# Fitting a nanobody to an ArsR family regulator

How does a binder cover greasy side chains without stranding the polar groups among them? That is the problem at this site on a bacterial ArsR family transcriptional regulator. Its helices, strands and loops bring hydrophobic residues together with charged side chains and backbone groups, and any polar group taken away from water needs a new partner.

The target sequence: MGATKAYEFSTTENRLAKYAKALAHPARIAILKLLAKKATCQCGDIVEELPLSQSTVSQHLKELKEAGLIKGEIEGAKVCYCIDEKEWKQAQAWINKLFDTYNGGSNCC

The starting nanobody (VHH): EVQLVESGGGLVKPGGSLRLSCAASGFTFSLSIMAWFRQAPGKEREFVSAITFDDLIAYADSVKGRFTISRDNAKNSLYLQMNSLRAEDTAVYYCAAARGWFTDLGEEYFDVWGQGTLVTVSS

Predicted starting complex, target first:
């Protein structure tokens, strides 16, 4: 008996897909843009700047954190979130590299 | 029906341990901030501990190092392991949920409450 694999994906492909999945929602893009404007972790007020219910924001924050793009902490009684700078730069680098693999038009009719 | 049901309270000697449980139903537990509050006779209800939907944890200074909060999303259950119990820990302990995202763990943001379970720490 043997196991058959039709295809294996590299660590890079799987990591890139993880970041892309996290970005694949306009609410998550809006959250990331709010957080990226700030120099420090943001406590409070994220929900007030978005046209989303509180439970919807929770779902999106969980998705972004699981992907590694944001990190959270509690300061006193406040829950705070910020960009994970290392993961952000890594995601940027791999997404740019993917787009850079296409040279555009030079080898096609 | 939205419901929280606490269990595990009882009488225990100082230095002893108890584990409180809270069973949730009727809402999306995995997206809720869960908390324990307590109220001693004649006192205002006070914060004990909270755990967010993404596992950030806070403790009141009076219980840090002695109490441990945890959650099991598969069982819709919240727990509080209480060690090194003291007489001042005697109170009714309440499970509470904030359904949705909040940036503040203040009592007013918790919209679902259990009936409470009594913990008595006495010789």
């Amino acid at each position: 008996m043997g196991a058959t694999k039709a295809y294996e994906f590299s660590t890079t492909e799987n990591r890139l897909a993880k970041y892309a999945k996290a970005l694949a929602h306009p609410a998550r893009i809006a959250i990331l843009k709010l957080l990226a404007k700030k120099a420090t972790c943001q406590c409070g007020d994220i929900v007030e700047e978005l046209p989303l219910s509180q439970s919807t924001v929770s779902q999106h924050l969980k998705e972004l954190k699981e992907a590694g793009l944001i990190k959270g902490e509690i300061e006193g009684a406040k829950v705070c979130y910020c960009i994970d700078e290392k993961e952000w730069k890594q995601a940027q680098a791999w997404i740019n590299k993917l787009f850079d693999t296409y040279n555009g038009g030079s080898n096609c009719c | 029906e939205v419901q929280l049901v606490e269990s595990g309270g009882g009488l225990v000697k100082p230095g002893g341990s108890l584990r409180l449980s809270c069973a949730a139903s009727g809402f999306t537990f995995s997206l809720s901030i869960m908390a324990w509050f307590r109220q001693a006779p004649g006192k205002e209800r006070e914060f004990v501990s909270a755990i967010t939907f993404d596992d950030l944890i806070a403790y009141a200074d009076s219980v840090k190092g002695r109490f441990t909060i945890s959650r099991d999303n598969a069982k819709n259950s919240l727990y509080l392991q209480m060690n090194s119990l003291r007489a001042e820990d005697t109170a009714v302990y309440y499970c509470a949920a904030a359904r949705g995202w909040f940036t503040d763990l203040g009592e007013e943001y918790f919209d679902v409450w259990g009936q409470g379970t009594l913990v008595t720490v006495s010789s």

All structures and outcomes here come from computation, not from experiment. Each trial makes one swap in the reference, meaning the best design so far. Residues are numbered sequentially along each chain rather than by an antibody scheme, and CDR1 to CDR3 are the nanobody's binding loops.

## Trial 1: W101Y

What happens when tyrosine replaces tryptophan in CDR3? The binder's Trp101 lies against the target's Ile46, Val47, Val57, Ser58, Leu61 and Tyr81, a largely hydrophobic pocket.

The variant scores far above the starting design and becomes the reference. Tyr101 keeps those contacts, adds a hydrogen bond to the target's Gly44 backbone, and pairs backbone to backbone with Gln54. Elsewhere, binder Leu31 gains a backbone hydrogen bond to target Ser58, and binder Asp104 a salt bridge to target Lys78. Tyrosine probably suits the pocket because its ring covers the greasy walls while its hydroxyl reaches a polar partner.

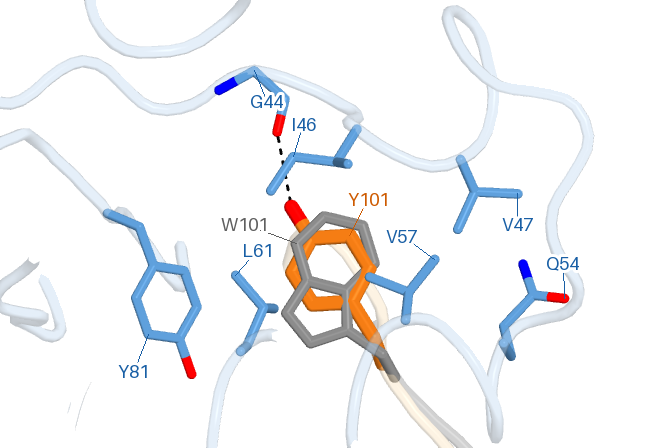
W101Y, with the old side chain in gray, the new one in orange and target residues, including Gly44, Val57 and Tyr81, in blue. These views use one predicted model apiece and draw its polar contacts as dashes; the text goes by what most predictions agree on, which may be fewer bonds.

## Trial 2: F102L

How does leucine compare with the aromatic ring next door? Phe102 in CDR3 rests against the target's Gln54.

Leucine scores above the reference and is carried forward. It only grazes target Gln54 and Val79, but the binder's Tyr101 gains contact with target Gln54 and a hydrogen bond to the Ile46 backbone. The benefit may be indirect, with the loss of a bulky ring letting its neighbor settle.

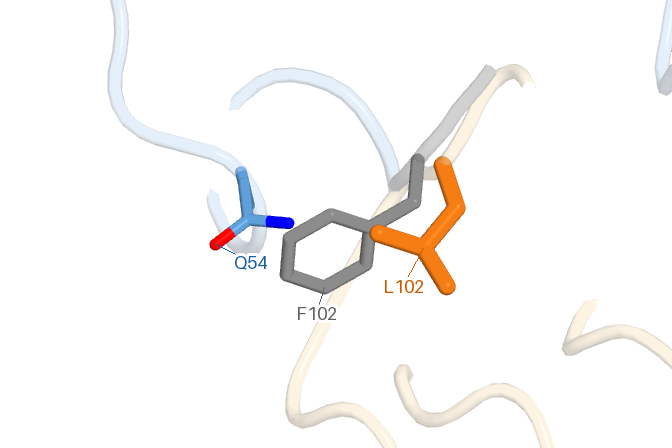
F102L beside the target's Gln54.

## Trial 3: D104N

Does the charge on the binder's Asp104 matter? This CDR3 residue has light contact with target Ala77 and Lys78, and asparagine is its neutral counterpart.

The two score about the same, so aspartate stays. Asn104 brushes the same residues, suggesting that the charge adds little, even though aspartate can form a salt bridge here.

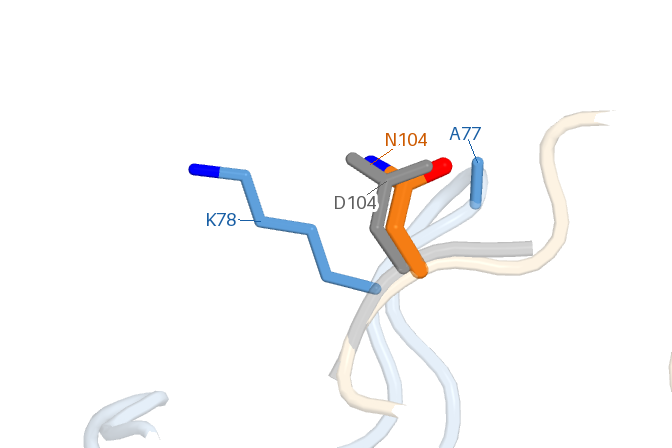
D104N near the target's Ala77 and Lys78.

## Trial 4: Y101W

How does tryptophan fare with leucine now beside it? The binder's Tyr101 fills the pocket and hydrogen-bonds to the backbones of target Gly44 and Ile46.

This swap scores far below the reference. Trp101 still touches target Val47, Val57, Leu61 and Tyr81, but those hydrogen bonds disappear. A larger ring apparently cannot make up for the missing hydroxyl.

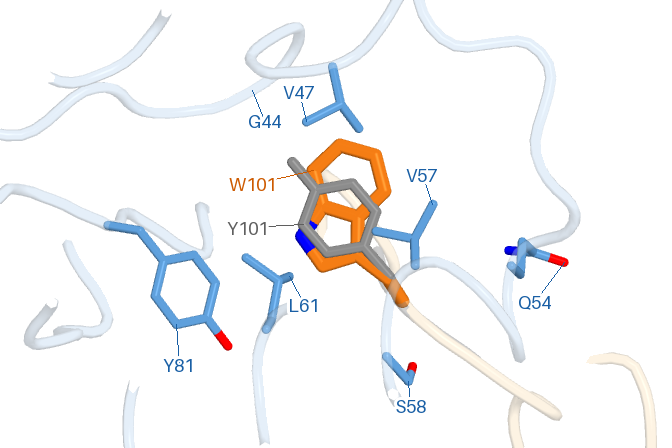
Y101W among target residues including Gly44, Val47 and Leu61.

## Trial 5: T103S

What does removing a methyl group do? Thr103 in CDR3 touches the target's Asp45 and pairs backbone to backbone with Val79.

Serine scores above threonine and joins the reference. Ser103 preserves both interactions, while binder Leu105 gains contact with target Ala77. The smaller side chain may ease the loop's fit, though its own contacts do not explain the gain.

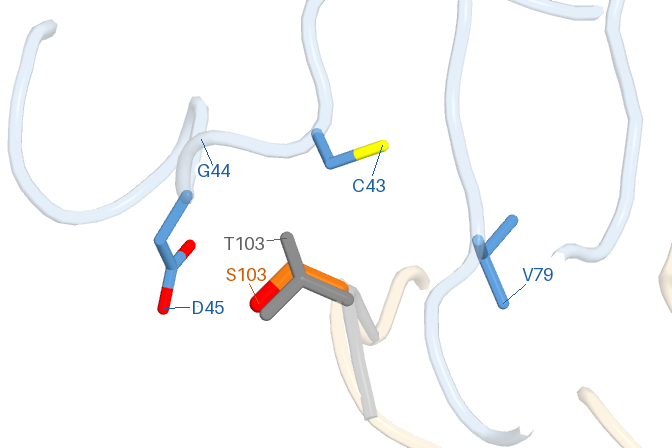
T103S with the target's Cys43, Gly44, Asp45 and Val79.

## Trial 6: L56Y

How does tyrosine suit position 56 in CDR2? The binder's Leu56 lies along the target's strand residues Gly72, Glu73, Ile74 and Tyr81.

The result scores far below the reference. Tyr56 hydrogen-bonds to the target's Gly72 backbone and leans on Lys65, while binder Asp54 loses its packing and salt bridge with that lysine. The ring seems to disrupt a pairing worth more than the bond it adds.

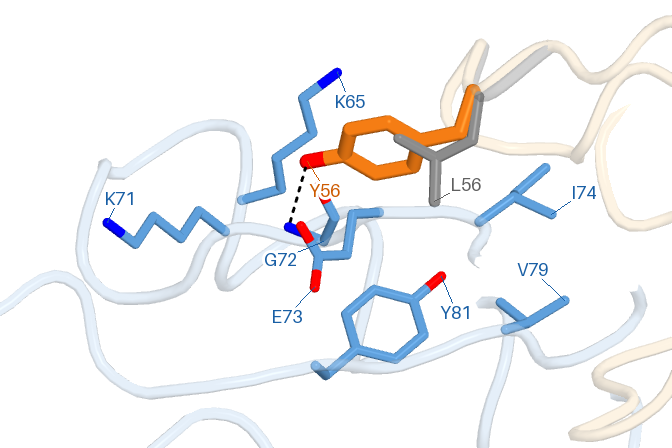
L56Y with target residues including Lys65, Gly72 and Ile74.

## Trial 7: Y101I

What if the pocket receives a branched hydrocarbon? The binder's Tyr101 offers it both a ring and a hydroxyl bonded to the target's backbone.

Isoleucine scores far below tyrosine. It touches target Gln54, Val57, Leu61 and Tyr81, but loses Ile46, Val47 and the hydroxyl's bonds. Backbone hydrogen bonds from the binder's Ser30 and Leu31 also vanish. Greasiness without reach appears insufficient.

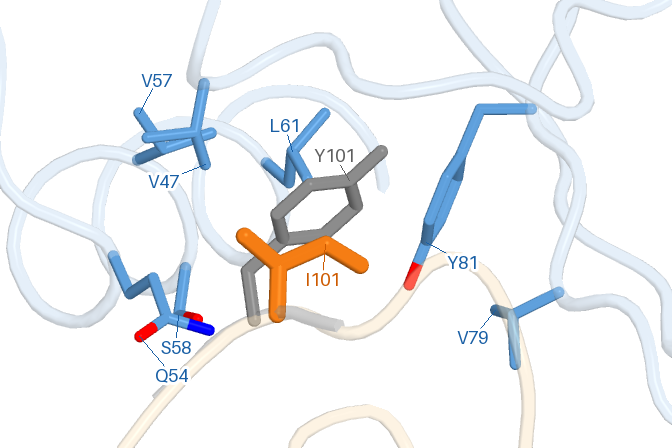
Y101I among target residues including Val57, Leu61 and Tyr81.

## Trial 8: L102K

What does a positive charge do at position 102? The binder's Leu102 only skims target Gln54 and Val79.

Lysine scores about level with the reference, which keeps leucine. Lys102 lies against target Gln54 and hydrogen-bonds to it, while binder Tyr101 loses a backbone hydrogen bond to the same residue. The gain and loss may cancel.

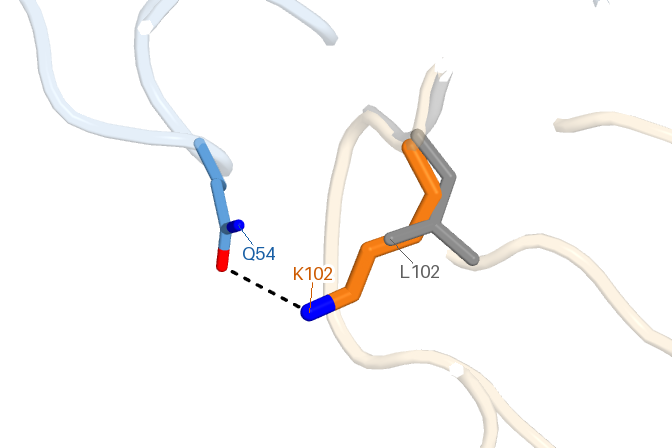
L102K next to the target's Gln54.

## Trial 9: L105T

How does a small polar residue compare at position 105? Leu105 in CDR3 covers the target's Ile74, Ala77 and Val79, and its backbone pairs with that of Ala77.

The variant scores below the reference. Thr105 keeps the pairing and adds a hydrogen bond to the same backbone, but gives up the hydrophobic contacts. On this nonpolar patch, coverage likely matters more.

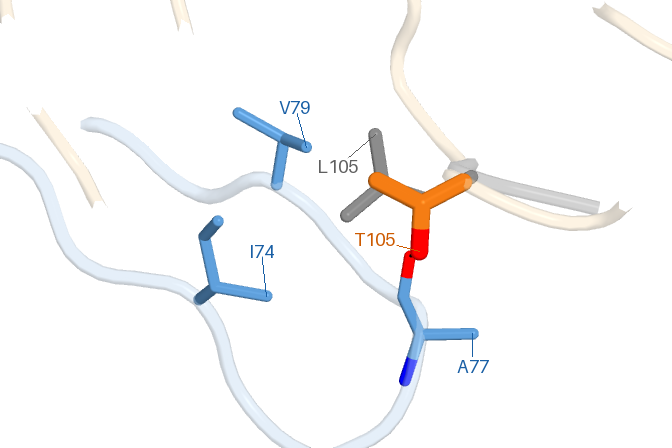
L105T facing the target's Ile74, Ala77 and Val79.

## Trial 10: R99N

What follows when a long, charged side chain becomes short and neutral? Arg99 in CDR3 makes only glancing contact with the target's Ser55.

The score is essentially unchanged, and arginine remains. Asn99 grazes target Gln54 and Ser55, and binder Ser30 loses its backbone hydrogen bond to target Lys62. Neither that bond nor the arginine seems decisive.

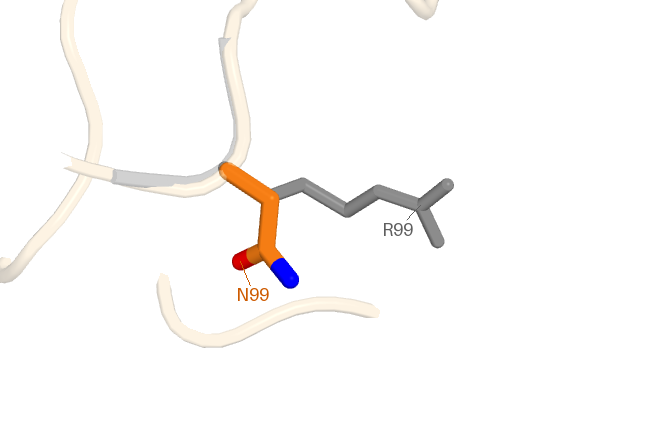
R99N, with no target residue close enough to be drawn.

## Trial 11: G100S

What does adding a side chain at position 100 do? Gly100 in CDR3 sits lightly against the target's helix residues Gln54, Ser55 and Ser58.

Serine scores below the reference. It contacts target Gln54, but binder Tyr101 loses its backbone pairing with that residue. The hydrogen bond from binder Leu31 to target Ser58 and the salt bridge from binder Asp54 to target Lys65 go too. Even a small side chain may shift the loop.

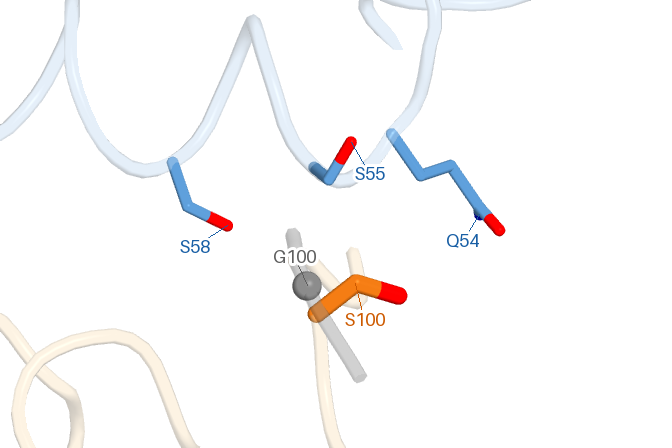
G100S beside the target's Gln54, Ser55 and Ser58.

## Trial 12: A58L

Does size matter at position 58 of CDR2? The binder's Ala58 touches target Ile74, and leucine brings more hydrocarbon.

The designs score roughly alike, so alanine is kept. Leu58 meets the same isoleucine, while binder Leu56 loses contact with target Tyr81, and binder Leu105 with target Ala77. The added bulk seems to rearrange the packing without improving it.

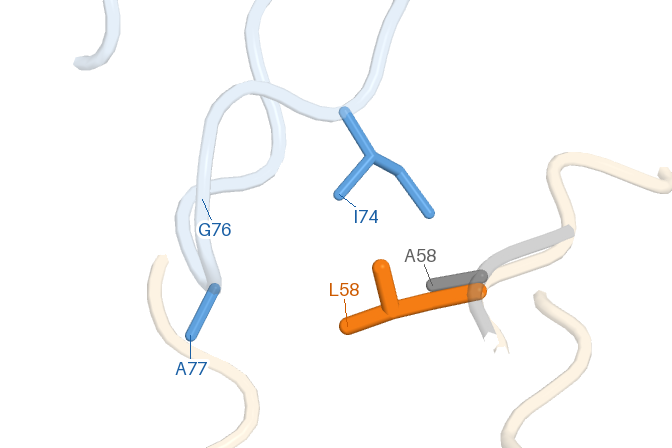
A58L near the target's Ile74, Gly76 and Ala77.

## Trial 13: Y101V

How does compact valine behave in the pocket? The binder's Tyr101 spans it, from target Val57 and Leu61 to the Gly44 backbone.

Valine scores far below the reference. Its side chain reaches only target Gln54, Val57 and Leu61. The CDR1 backbone hydrogen bonds and the salt bridge of binder Asp104 are lost as well. Like isoleucine, it probably leaves the pocket underfilled.

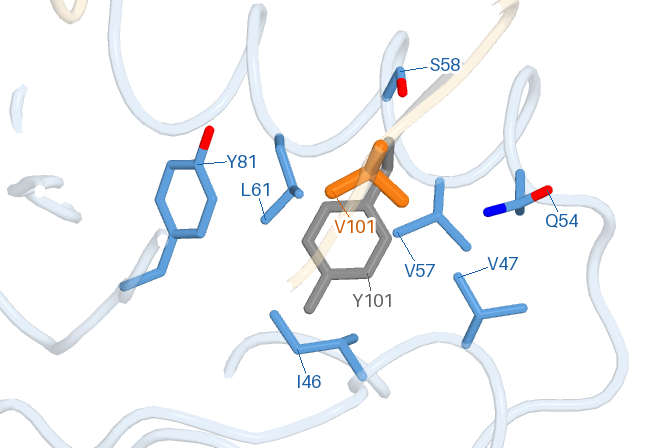
Y101V among target residues including Ile46, Val57 and Leu61.

## Trial 14: T52D

What does a negative charge do at position 52? Thr52 in CDR2 has only faint contact with the target's Ile74.

Aspartate scores far below the reference. The complex cannot be modelled with confidence, so no contacts explain the result. A carboxylate may be costly beside a hydrophobic residue, or threonine may help shape the loop, but both ideas are guesses.

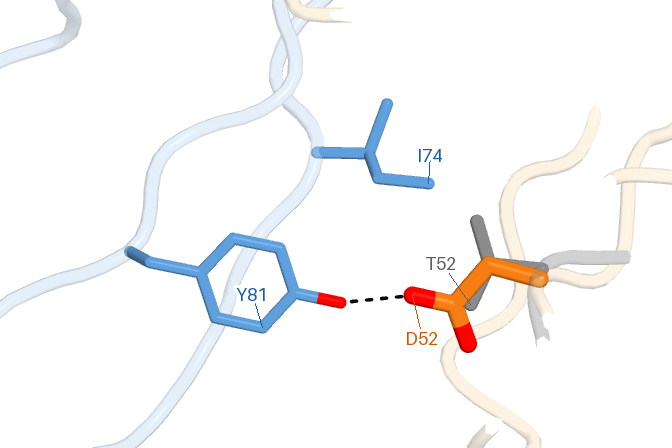
T52D with the target's Ile74 and Tyr81.

## Trial 15: L102I

Does it matter where the side chain branches? The binder's Leu102, swapped here for its isomer, brushes target Gln54 and Val79.

Isoleucine scores on a par with leucine, which stays. Its light contacts are the same. With lysine also tolerated, this position appears permissive among the nonaromatic residues tried.

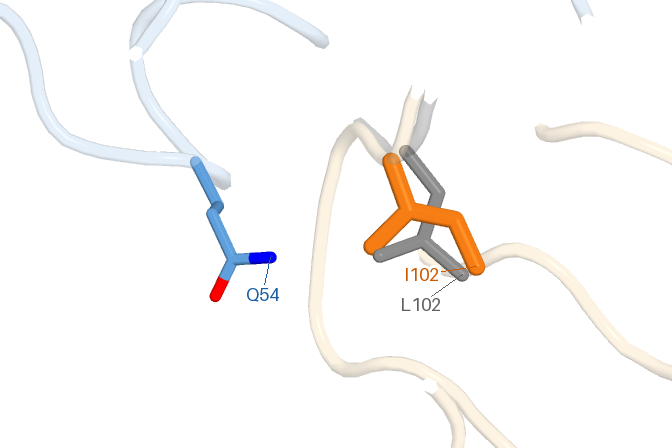
L102I alongside the target's Gln54.

## Trial 16: G100N

How does an amide fare in place of glycine? The binder's Gly100 just meets target Gln54, Ser55 and Ser58.

This variant scores below the reference. Asn100 presses against target Gln54 and Ser55, but the binder's Leu31, Asp54 and Tyr101 lose the same interactions as with serine. The repeated pattern suggests that space beside the helix is tight.

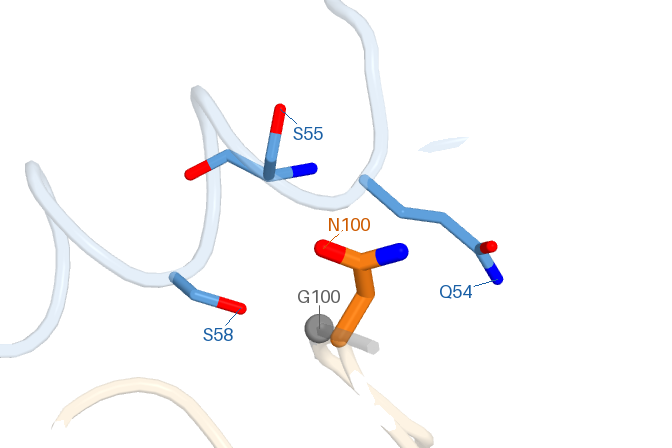
G100N by the target's Gln54, Ser55 and Ser58.

## Trial 17: I57F

What does an aromatic ring change at position 57? Ile57 in CDR2 hardly reaches the target's Ile74.

The swap scores about even with the reference and is not kept. Phe57 makes equally slight contact, so this side chain probably contributes little to the interface.

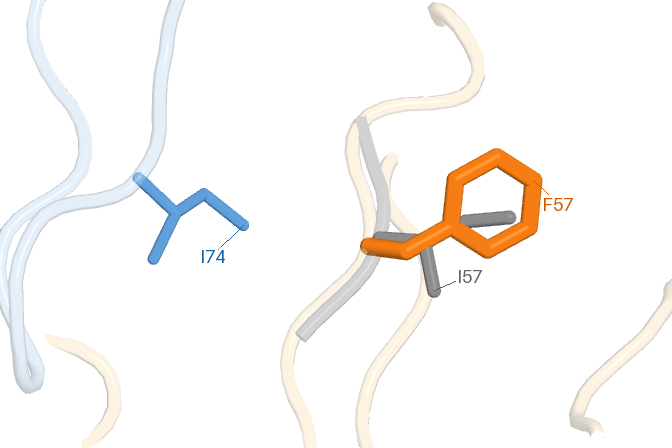
I57F near the target's Ile74.

## Trial 18: Y101R

How does arginine fare with an acidic residue nearby? The binder's Tyr101 touches target Asp45 as well as the pocket's hydrophobic lining.

Arginine scores far below the reference. It forms a salt bridge with that aspartate but abandons the pocket, and binder Leu102 moves against target Val47, Val57 and Ser58. The charge pair apparently cannot repay the loss of tyrosine's packing and hydrogen bonds.

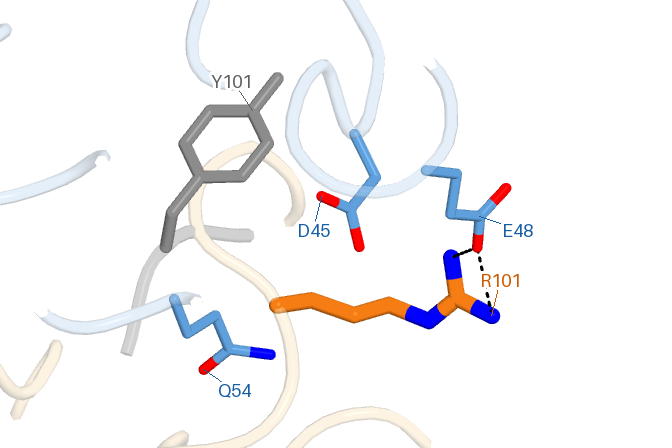
Y101R, with the old binder laid onto the new pose, near the target's Asp45, Glu48 and Gln54.

## Trial 19: G100D

What happens with a carboxylate beside the helix? The binder's Gly100 has only marginal contact there, with target Gln54, Ser55 and Ser58.

Aspartate scores below glycine. It touches target Ser55 and hydrogen-bonds to the Thr56 and Ser58 backbones and the Ser58 side chain. Yet binder Tyr101 loses its backbone pairing with target Gln54. Every replacement tried for this glycine shares that loss, making it a plausible cause.

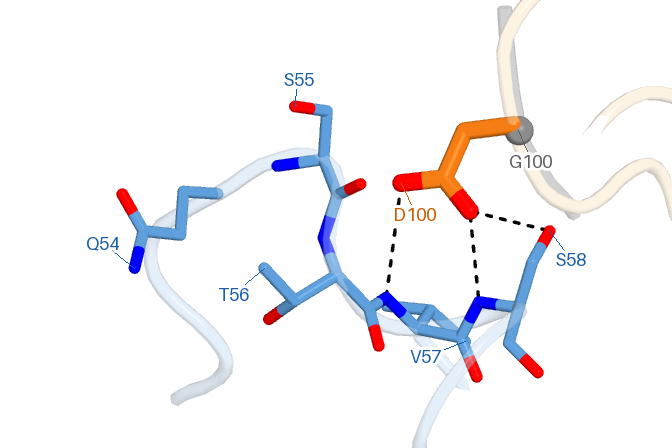
G100D along the target's Gln54 to Ser58.

## The design with W101Y, F102L and T103S

The best design overall carries these three CDR3 swaps. It scores far above the start, and its interface is predicted with confidence.

Its sequence: EVQLVESGGGLVKPGGSLRLSCAASGFTFSLSIMAWFRQAPGKEREFVSAITFDDLIAYADSVKGRFTISRDNAKNSLYLQMNSLRAEDTAVYYCAAARGYLSDLGEEYFDVWGQGTLVTVSS

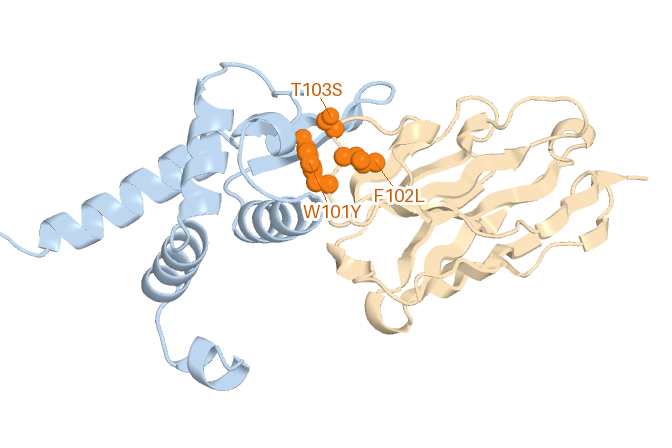
The whole final complex, with the target in pale blue, the binder in pale orange and the side chains that differ from the start as orange spheres.

## What this target wants from a binder

Above all, the predictions favor tyrosine at binder position 101, with its ring in the hydrophobic pocket and its hydroxyl bonded to the target's Gly44 and Ile46 backbones. Around it, they favor glycine at 100, a nonaromatic residue at 102 and serine over threonine at 103.

Along the target's strands, the preferred design uses leucines at binder positions 56 and 105 to cover target Ile74 and its neighbors, leaving room for binder Asp54 to pair with target Lys65. Binder positions 57, 58, 99 and 104 each tolerate the swap tried.

The predictions argue against tryptophan, branched hydrocarbons or arginine at 101, tyrosine at 56, threonine at 105 and aspartate at 52. Across this site, they disfavor a new hydrogen bond or salt bridge that comes at the expense of hydrophobic coverage or backbone-to-backbone pairing.